The site on this Flavobacteriales glyoxalase posed a mixed chemical problem: methionine and aromatic side chains lay among lysines and other polar groups, spread over helices and loops. A minibinder had to cover the greasy parts without leaving charges or backbone groups buried and unpaired. Nothing was tested in an assay, so all structures and binding effects here are model predictions.

Target sequence: MTSKIELRENLNIEISESVTAEELFQNTVLRPVIKLQNDVFMTHFFHYLNNMKINWESFSSEKRNTFIENSFQKDNILKNTYIGMVIGMMDAEELQIYYKENKMFNKRIINMITERLKSQIVK

Starting binder: SDQDEEDLKVMGKVQEILDNIEKVVAAAKRNGMTPAEGAQELMKELIADGTPRTLFAMEFNTKDAMETATPEERAALQAVLDDVQAKMAQ

Co-folded model of the target and the binder:
């Protein structure tokens, strides 16, 4: 059976960029998983837009940025869904590390997803 | 999920009201109501039963509708926005 780690692209991030244990986890686990899950994130977000009747096509780039930021800040169901899509791709050892600082890692996860969505669907 | 389907149903009704605000205003006048009263009456139960997700979307979509509204429509939409924001503050 293919391990979850084998599904991920090796991002080849230099060790000097991972100063703390938390930065190492972010660069070696969170970033690769978020990249892996990109199509799932995009599919879910457009489903969310349809459900909430957001007239996305009429929005300026600024309004699209604002909506993405506000939705992840104000909608805890949306936030927790995306966190689940990331942590569900961790193996058990990685998940144990995540839970030691999960509040901090959740903030980083949401920040990275927010920026990733903005770069792709705001234009 | 069952919540996603319910949210879609709720937001479908909300958006029909917002997209047709000019007709809502006209109907309010025919019934001796202000534009605000007419819009608030249609939105009342949708707001009261709103979830955090649908209330966030109602707030955003009402503000969006106001950008192209006539002064009379804007008054109706402002009243709806105030009600949504009051519910969100609870």
């Amino acid at each position: 059976m293919t391990s979850k780690i084998e599904l991920r692209e090796n991002l080849n991030i230099e060790i000097s960029e991972s100063v703390t244990a938390e930065e190492l986890f972010q660069n070696t686990v969170l970033r690769p998983v978020i990249k892996l899950q990109n199509d799932v994130f995009m599919t879910h977000f457009f489903h969310y837009l349809n459900n909430m009747k957001i007239n996305w096509e009429s929005f300026s780039s600024e309004k699209r940025n604002t909506f993405i930021e506000n939705s992840f800040q104000k909608d805890n169901i949306l936030k927790n869904t995306y966190i689940g899509m990331v942590i569900g791709m961790m193996d058990a050892e990685e998940l144990q590390i995540y839970y030691k600082e999960n509040k901090m890692f959740n903030k980083r996860i949401i920040n990275m997803i927010t920026e990733r969505l903005k770069s792709q669907i705001v234009k | 999920s069952d919540q996603d389907e319910e949210d879609l149903k709720v937001m479908g009704k909300v958006q029909e009201i917002l997209d047709n605000i000019e007709k809502v205003v006209a109907a309010a006048k025919r019934n001796g109501m202000t534009p605000a009263e007419g819009a608030q009456e249609l939105m009342k139960e949708l707001i009261a039963d709103g979830t955090p997700r649908t209330l966030f979307a109602m707030e955003f979509n009402t503000k969006d509708a106001m950008e192209t509204a006539t002064p009379e429509e804007r008054a109706a939409l402002q009243a709806v926005l105030d009600d949504v924001q009051a519910k969100m503050a609870q």

Residues belong to the binder unless labelled as the target's.

## Design 1

L8→N + M11→D changed helix 1, where L8 rested on target N51 and M11 on target M52 and K53. Predicted affinity decreased sharply from the starting template, and the binder could not be placed reliably. Putting a charge against target M52 may have been costly, but neither substitution was tried alone.

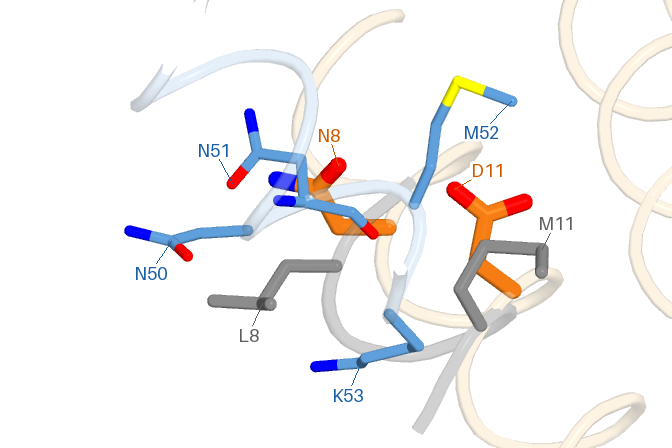
L8→N + M11→D near target N50, N51, M52 and K53, with old side chains gray, new ones orange and target residues blue. These views use one predicted model apiece and draw its polar contacts as dashes; some don't hold up in repeat predictions, and the text doesn't count them.

## Design 2

L8→S alone replaced the leucine lying against target N51. This was predicted to strengthen binding, and the design became the template. Serine kept that contact, although R53 lost touch with target M52. A small polar side chain probably suited this polar edge better than leucine.

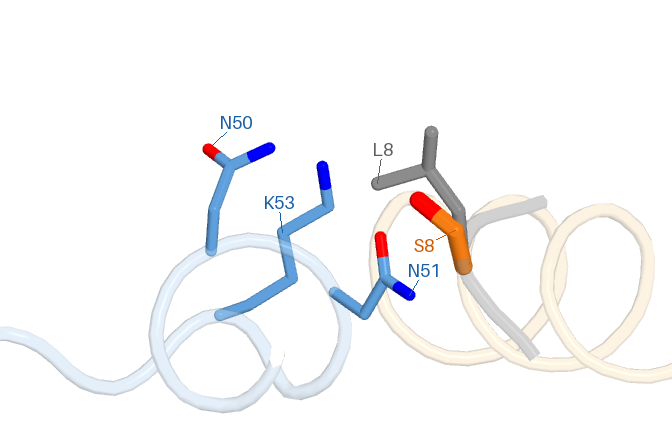
L8→S beside target N50, N51 and K53.

## Design 3

In S8→A + G12→S + T62→L, S8 had touched target N51, G12 had grazed target K53, and T62 on helix 3 had no steady partner. The design was expected to be a weaker binder. The new residues made similar contacts, but E59 lost its salt bridge to target K74, a possible cause that could not be traced to one substitution.

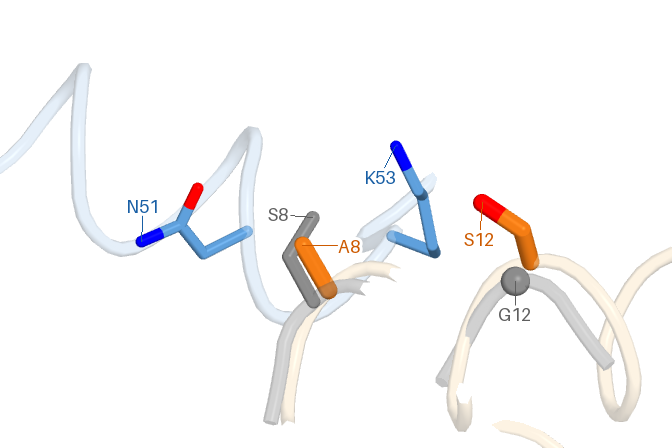
S8→A + G12→S near target N51 and K53.

## Design 4

F56→W enlarged a helix 3 ring that lay against target F67, N70, S71 and K74. Predicted affinity increased greatly, and the substitution was carried forward. Tryptophan kept those contacts and added a hydrogen bond to target Y48. Its broader ring and indole NH apparently outweighed the loss of the bridge between E59 and target K74.

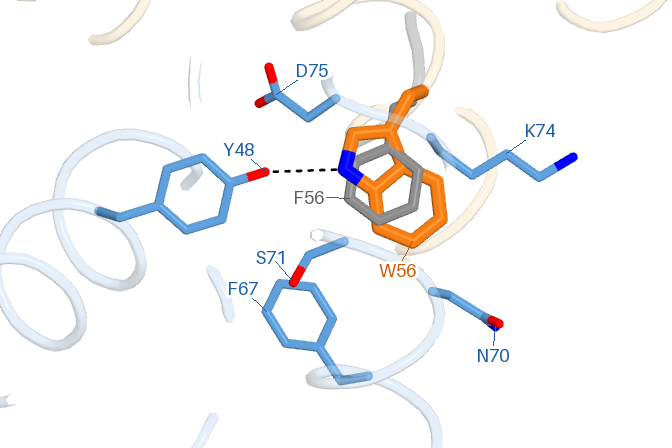
F56→W among target Y48, F67, N70, S71, K74 and D75.

## Design 5

Next came S8→T + F60→Y + D64→I. In the template, S8 touched target N51 and now hydrogen-bonded to target K53, F60 covered target F59, K63 and F67, and D64 paired with target K63. Binding was predicted to weaken greatly, and no dependable binding mode emerged. Removing a salt bridge or pushing a hydroxyl into the aromatic patch could each have contributed.

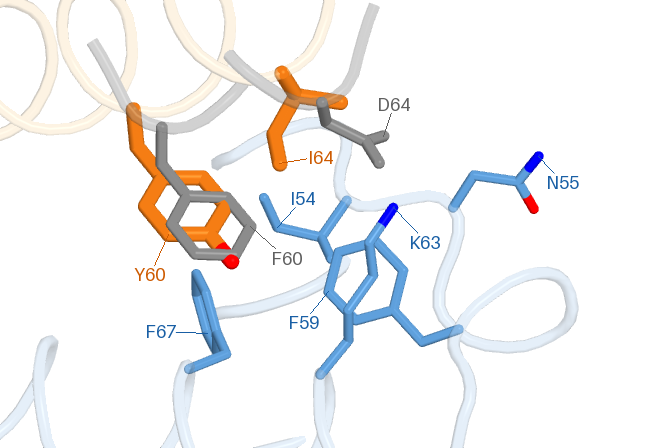
F60→Y + D64→I near target I54, N55, F59, K63 and F67.

## Design 6

D4→G + W56→F + N61→D altered an aspartate that brushed target H47 and N51, the tryptophan bonded to target Y48, and an asparagine bonded to the backbone of target M52 and K53. A much weaker binder was expected, with its placement uncertain. Besides undoing design 4, this removed an amide that probably donated hydrogen bonds to backbone carbonyls, which a carboxylate cannot do.

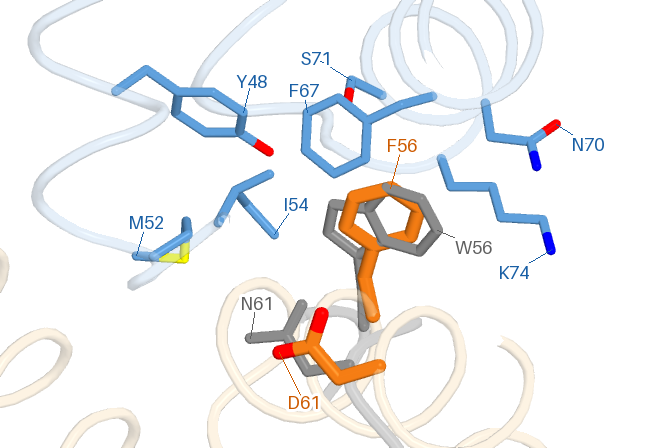
W56→F + N61→D with target residues including Y48, M52, I54 and F67.

## Design 7

S8→A + W56→F replaced the residues that hydrogen-bonded to target K53 and Y48, respectively. Predicted affinity decreased steeply. Alanine and phenylalanine retained the packing, but both hydrogen bonds disappeared, suggesting that covering the same residues was not enough in this template.

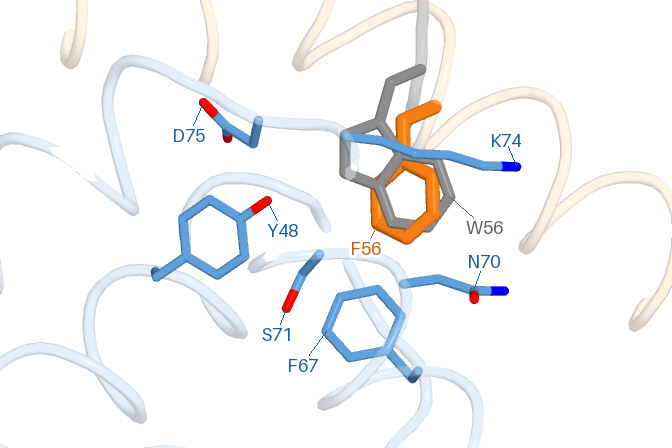
W56→F among target Y48, F67, N70, S71, K74 and D75.

## Design 8

G12→E + L81→K added charges where G12 skimmed target K53 and where L81, on helix 4, made no lasting target contact. The pair was predicted to weaken binding. Glutamate still only skimmed target K53 and the lysine found no partner, so the contacts did not explain the result.

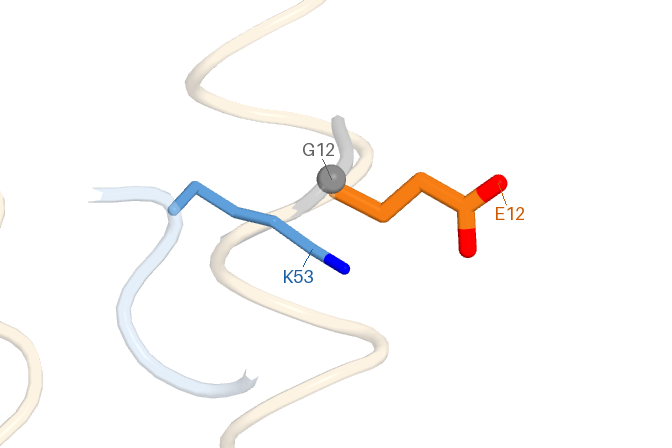
G12→E beside target K53.

## Design 9

D4→K + N61→D changed the residue at the fringe of target H47 and N51, along with the amide holding the backbone of target M52 and K53. Predicted affinity decreased drastically, and the model found no convincing complex. N61→D was shared with design 6, making a carboxylate facing backbone carbonyls the likely suspect, though it was never isolated.

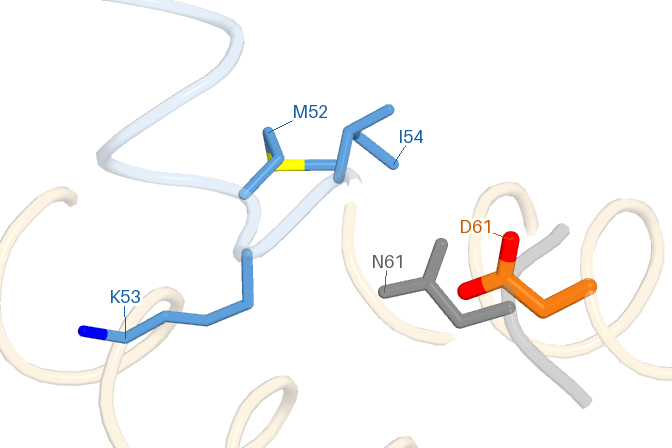
N61→D near target M52, K53 and I54.

## Design 10

In Q15→R + K63→E, Q15 on helix 1 had leaned on target K53, while the binder's K63 had no steady target contact. This design was expected to be a stronger binder and became the template. Arginine kept the packing and added a hydrogen bond to the backbone of target K53. E63 found no steady partner, but its negative charge may have suited the lysine-rich site, so either substitution could have helped.

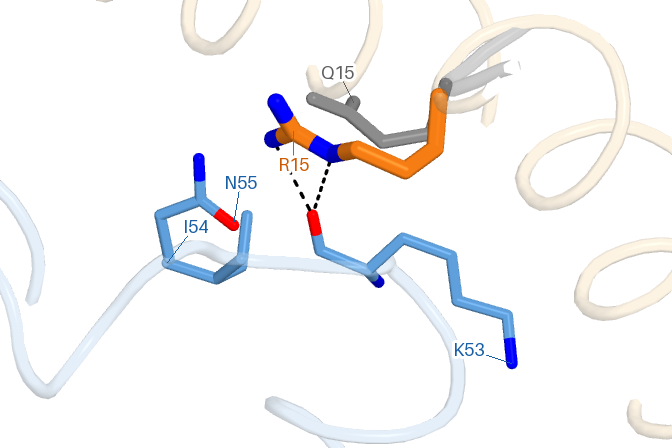
Q15→R beside target K53, I54 and N55.

## Design 11

N61→H exchanged the amide bonded to the backbone of target M52 and K53 for a ring. Predicted affinity decreased. Histidine kept the bond to target M52 and, along with F60, reached target I54, while D4 bonded to target H47 and E59 paired with target K74. Those gains apparently did not repay losing the bond to target K53 and the packing of D64 against target K63.

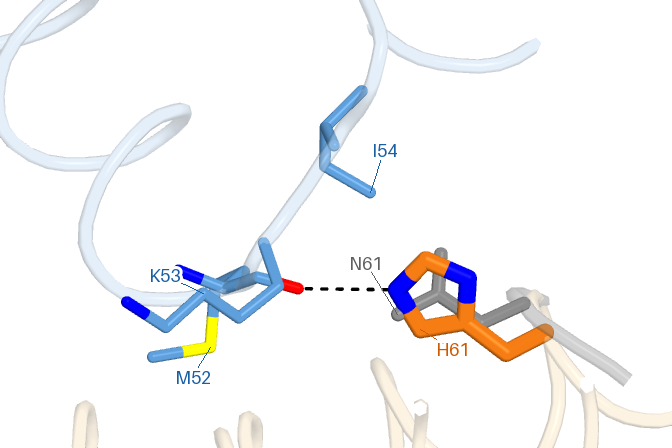
N61→H near target M52, K53 and I54.

## Design 12

G12→E + A57→V + N61→H combined that same exchange with substitutions at G12, which grazed target K53, and A57, which touched target M52. Binding was predicted to strengthen, and all three entered the template. Histidine made the contacts seen in design 11, with the same gains elsewhere, while E12 remained marginal. Valine may have filled the space against target M52 better: the other two had appeared in designs predicted to be weaker, although A57→V was never tried alone.

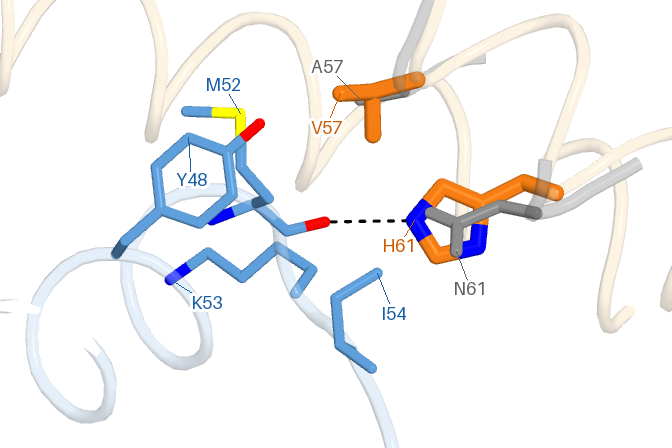
A57→V + N61→H near target Y48, M52, K53 and I54.

## Design 13

R53→M replaced a helix 3 arginine that lay across target Y48, M52, D75 and I77 and formed a salt bridge with that aspartate. The result was expected to be a far weaker binder. Methionine touched the same residues without the bridge, and D7 lost contact with target M52. The charge pair therefore seemed to supply something that packing could not.

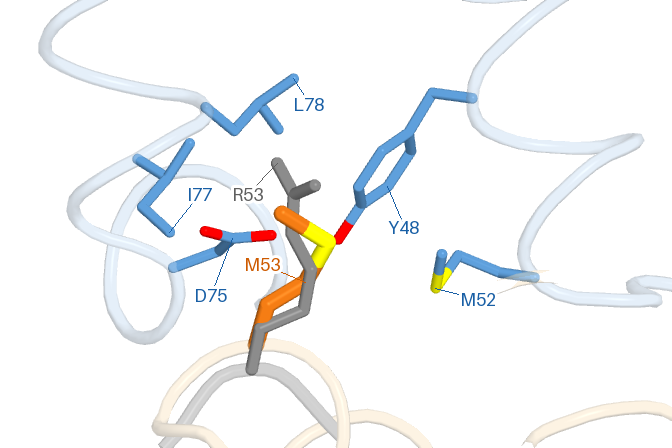
R53→M among target Y48, M52, D75, I77 and L78.

## Design 14

E12→I swapped out a glutamate that hardly reached target K53. Predicted affinity was essentially unchanged, and the template kept E12. Isoleucine settled against target K53 while S8 lost its packing on target N51, perhaps an even trade.

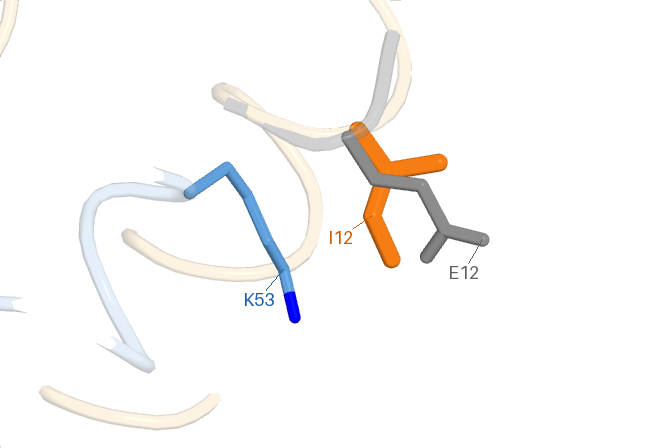
E12→I beside target K53.

## Design 15

R15→V shortened the side chain that lay on target K53 and bonded to its backbone. Binding was predicted to stay about the same, so R15 remained. Valine kept the packing without the hydrogen bond, suggesting that the bond added little here.

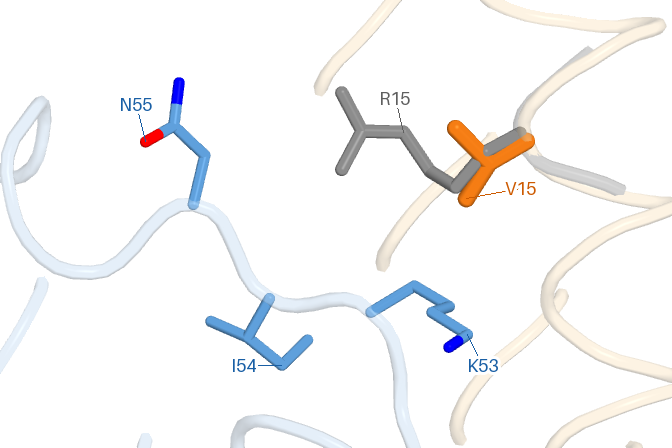
R15→V beside target K53, I54 and N55.

## Design 16

W56→F + V57→A + E63→K restored starting residues where W56 bonded to target Y48, V57 touched target M52, and E63 had no steady partner. Predicted affinity decreased markedly. Alanine still touched target M52, but the bond to target Y48 vanished and the restored lysine sat near target K74, probably repelling it. Salt bridges from R53 to target D75 and from E67 to target K63 also broke, and new contacts elsewhere evidently did not compensate.

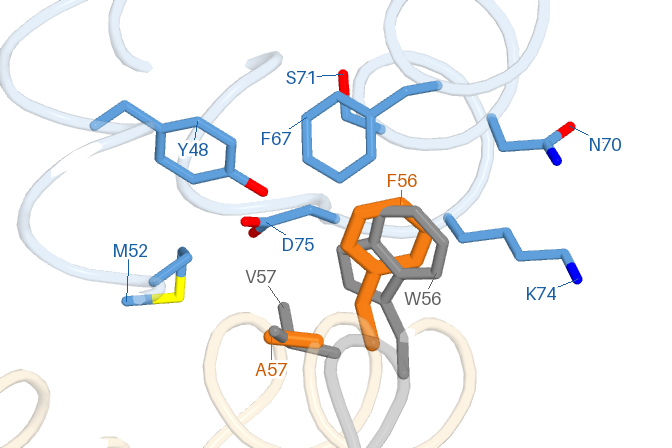
W56→F + V57→A with target residues including Y48, M52, F67 and K74.

## Design 17

T54→Q + W56→F paired a helix 3 position lacking steady target contact with the tryptophan that bonded to target Y48 and covered target F67, N70, S71, K74 and D75. Predicted affinity held roughly level, and the template was retained. Phenylalanine touched only target N70, S71 and K74, and Q54 had no steady partner. Target N51 gained a backbone hydrogen bond with D4 but lost its packing with S8. These contacts did not clearly explain why losing tryptophan was tolerated this time.

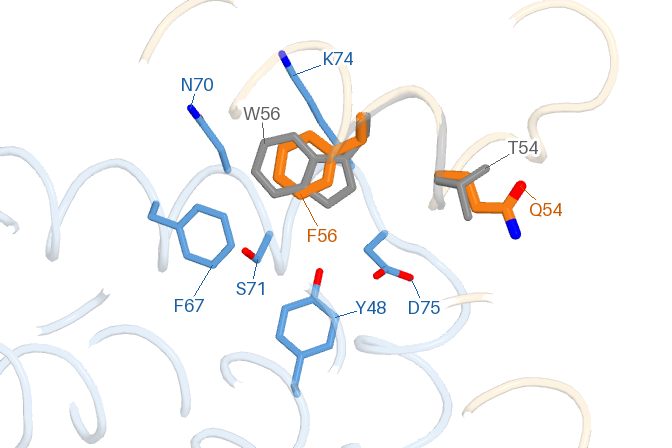
T54→Q + W56→F near target Y48, F67, N70, S71, K74 and D75.

## What the predictions favored

Design 12 was the best overall and was expected to be a much stronger binder than the start. It carried L8→S + G12→E + Q15→R + F56→W + A57→V + N61→H + K63→E, and its interface was modelled with confidence.

Final binder: SDQDEEDSKVMEKVREILDNIEKVVAAAKRNGMTPAEGAQELMKELIADGTPRTLWVMEFHTEDAMETATPEERAALQAVLDDVQAKMAQ

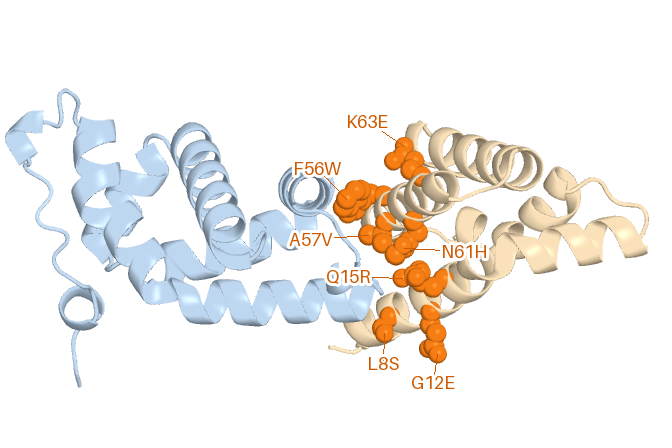
The final complex, with the target pale blue, the binder pale orange and side chains that differ from the start as orange spheres.

The predictions favored an interface carried mainly by helix 3. The clearest preferences were arginine at 53, pairing with target D75, and tryptophan at 56, bonding to target Y48, although phenylalanine was tolerated alongside Q54. V57 and F60 covered the hydrophobic surface around target M52 and F67, while acidic residues at 59, 64 and 67 met target K74 and K63. Position 61 appeared to need a hydrogen-bond donor for the target's loop backbone, with histidine favored only in the company of V57 and E12.

On helix 1, the predictions favored a small polar serine at 8, with M11 retained against target M52, while positions 12 and 15 accepted charged or hydrophobic side chains. They argued against removing the charge at 53 and, from combined substitutions only, against aspartate at 11 or 61, lysine at binder position 63, and disturbing F60 and D64 together.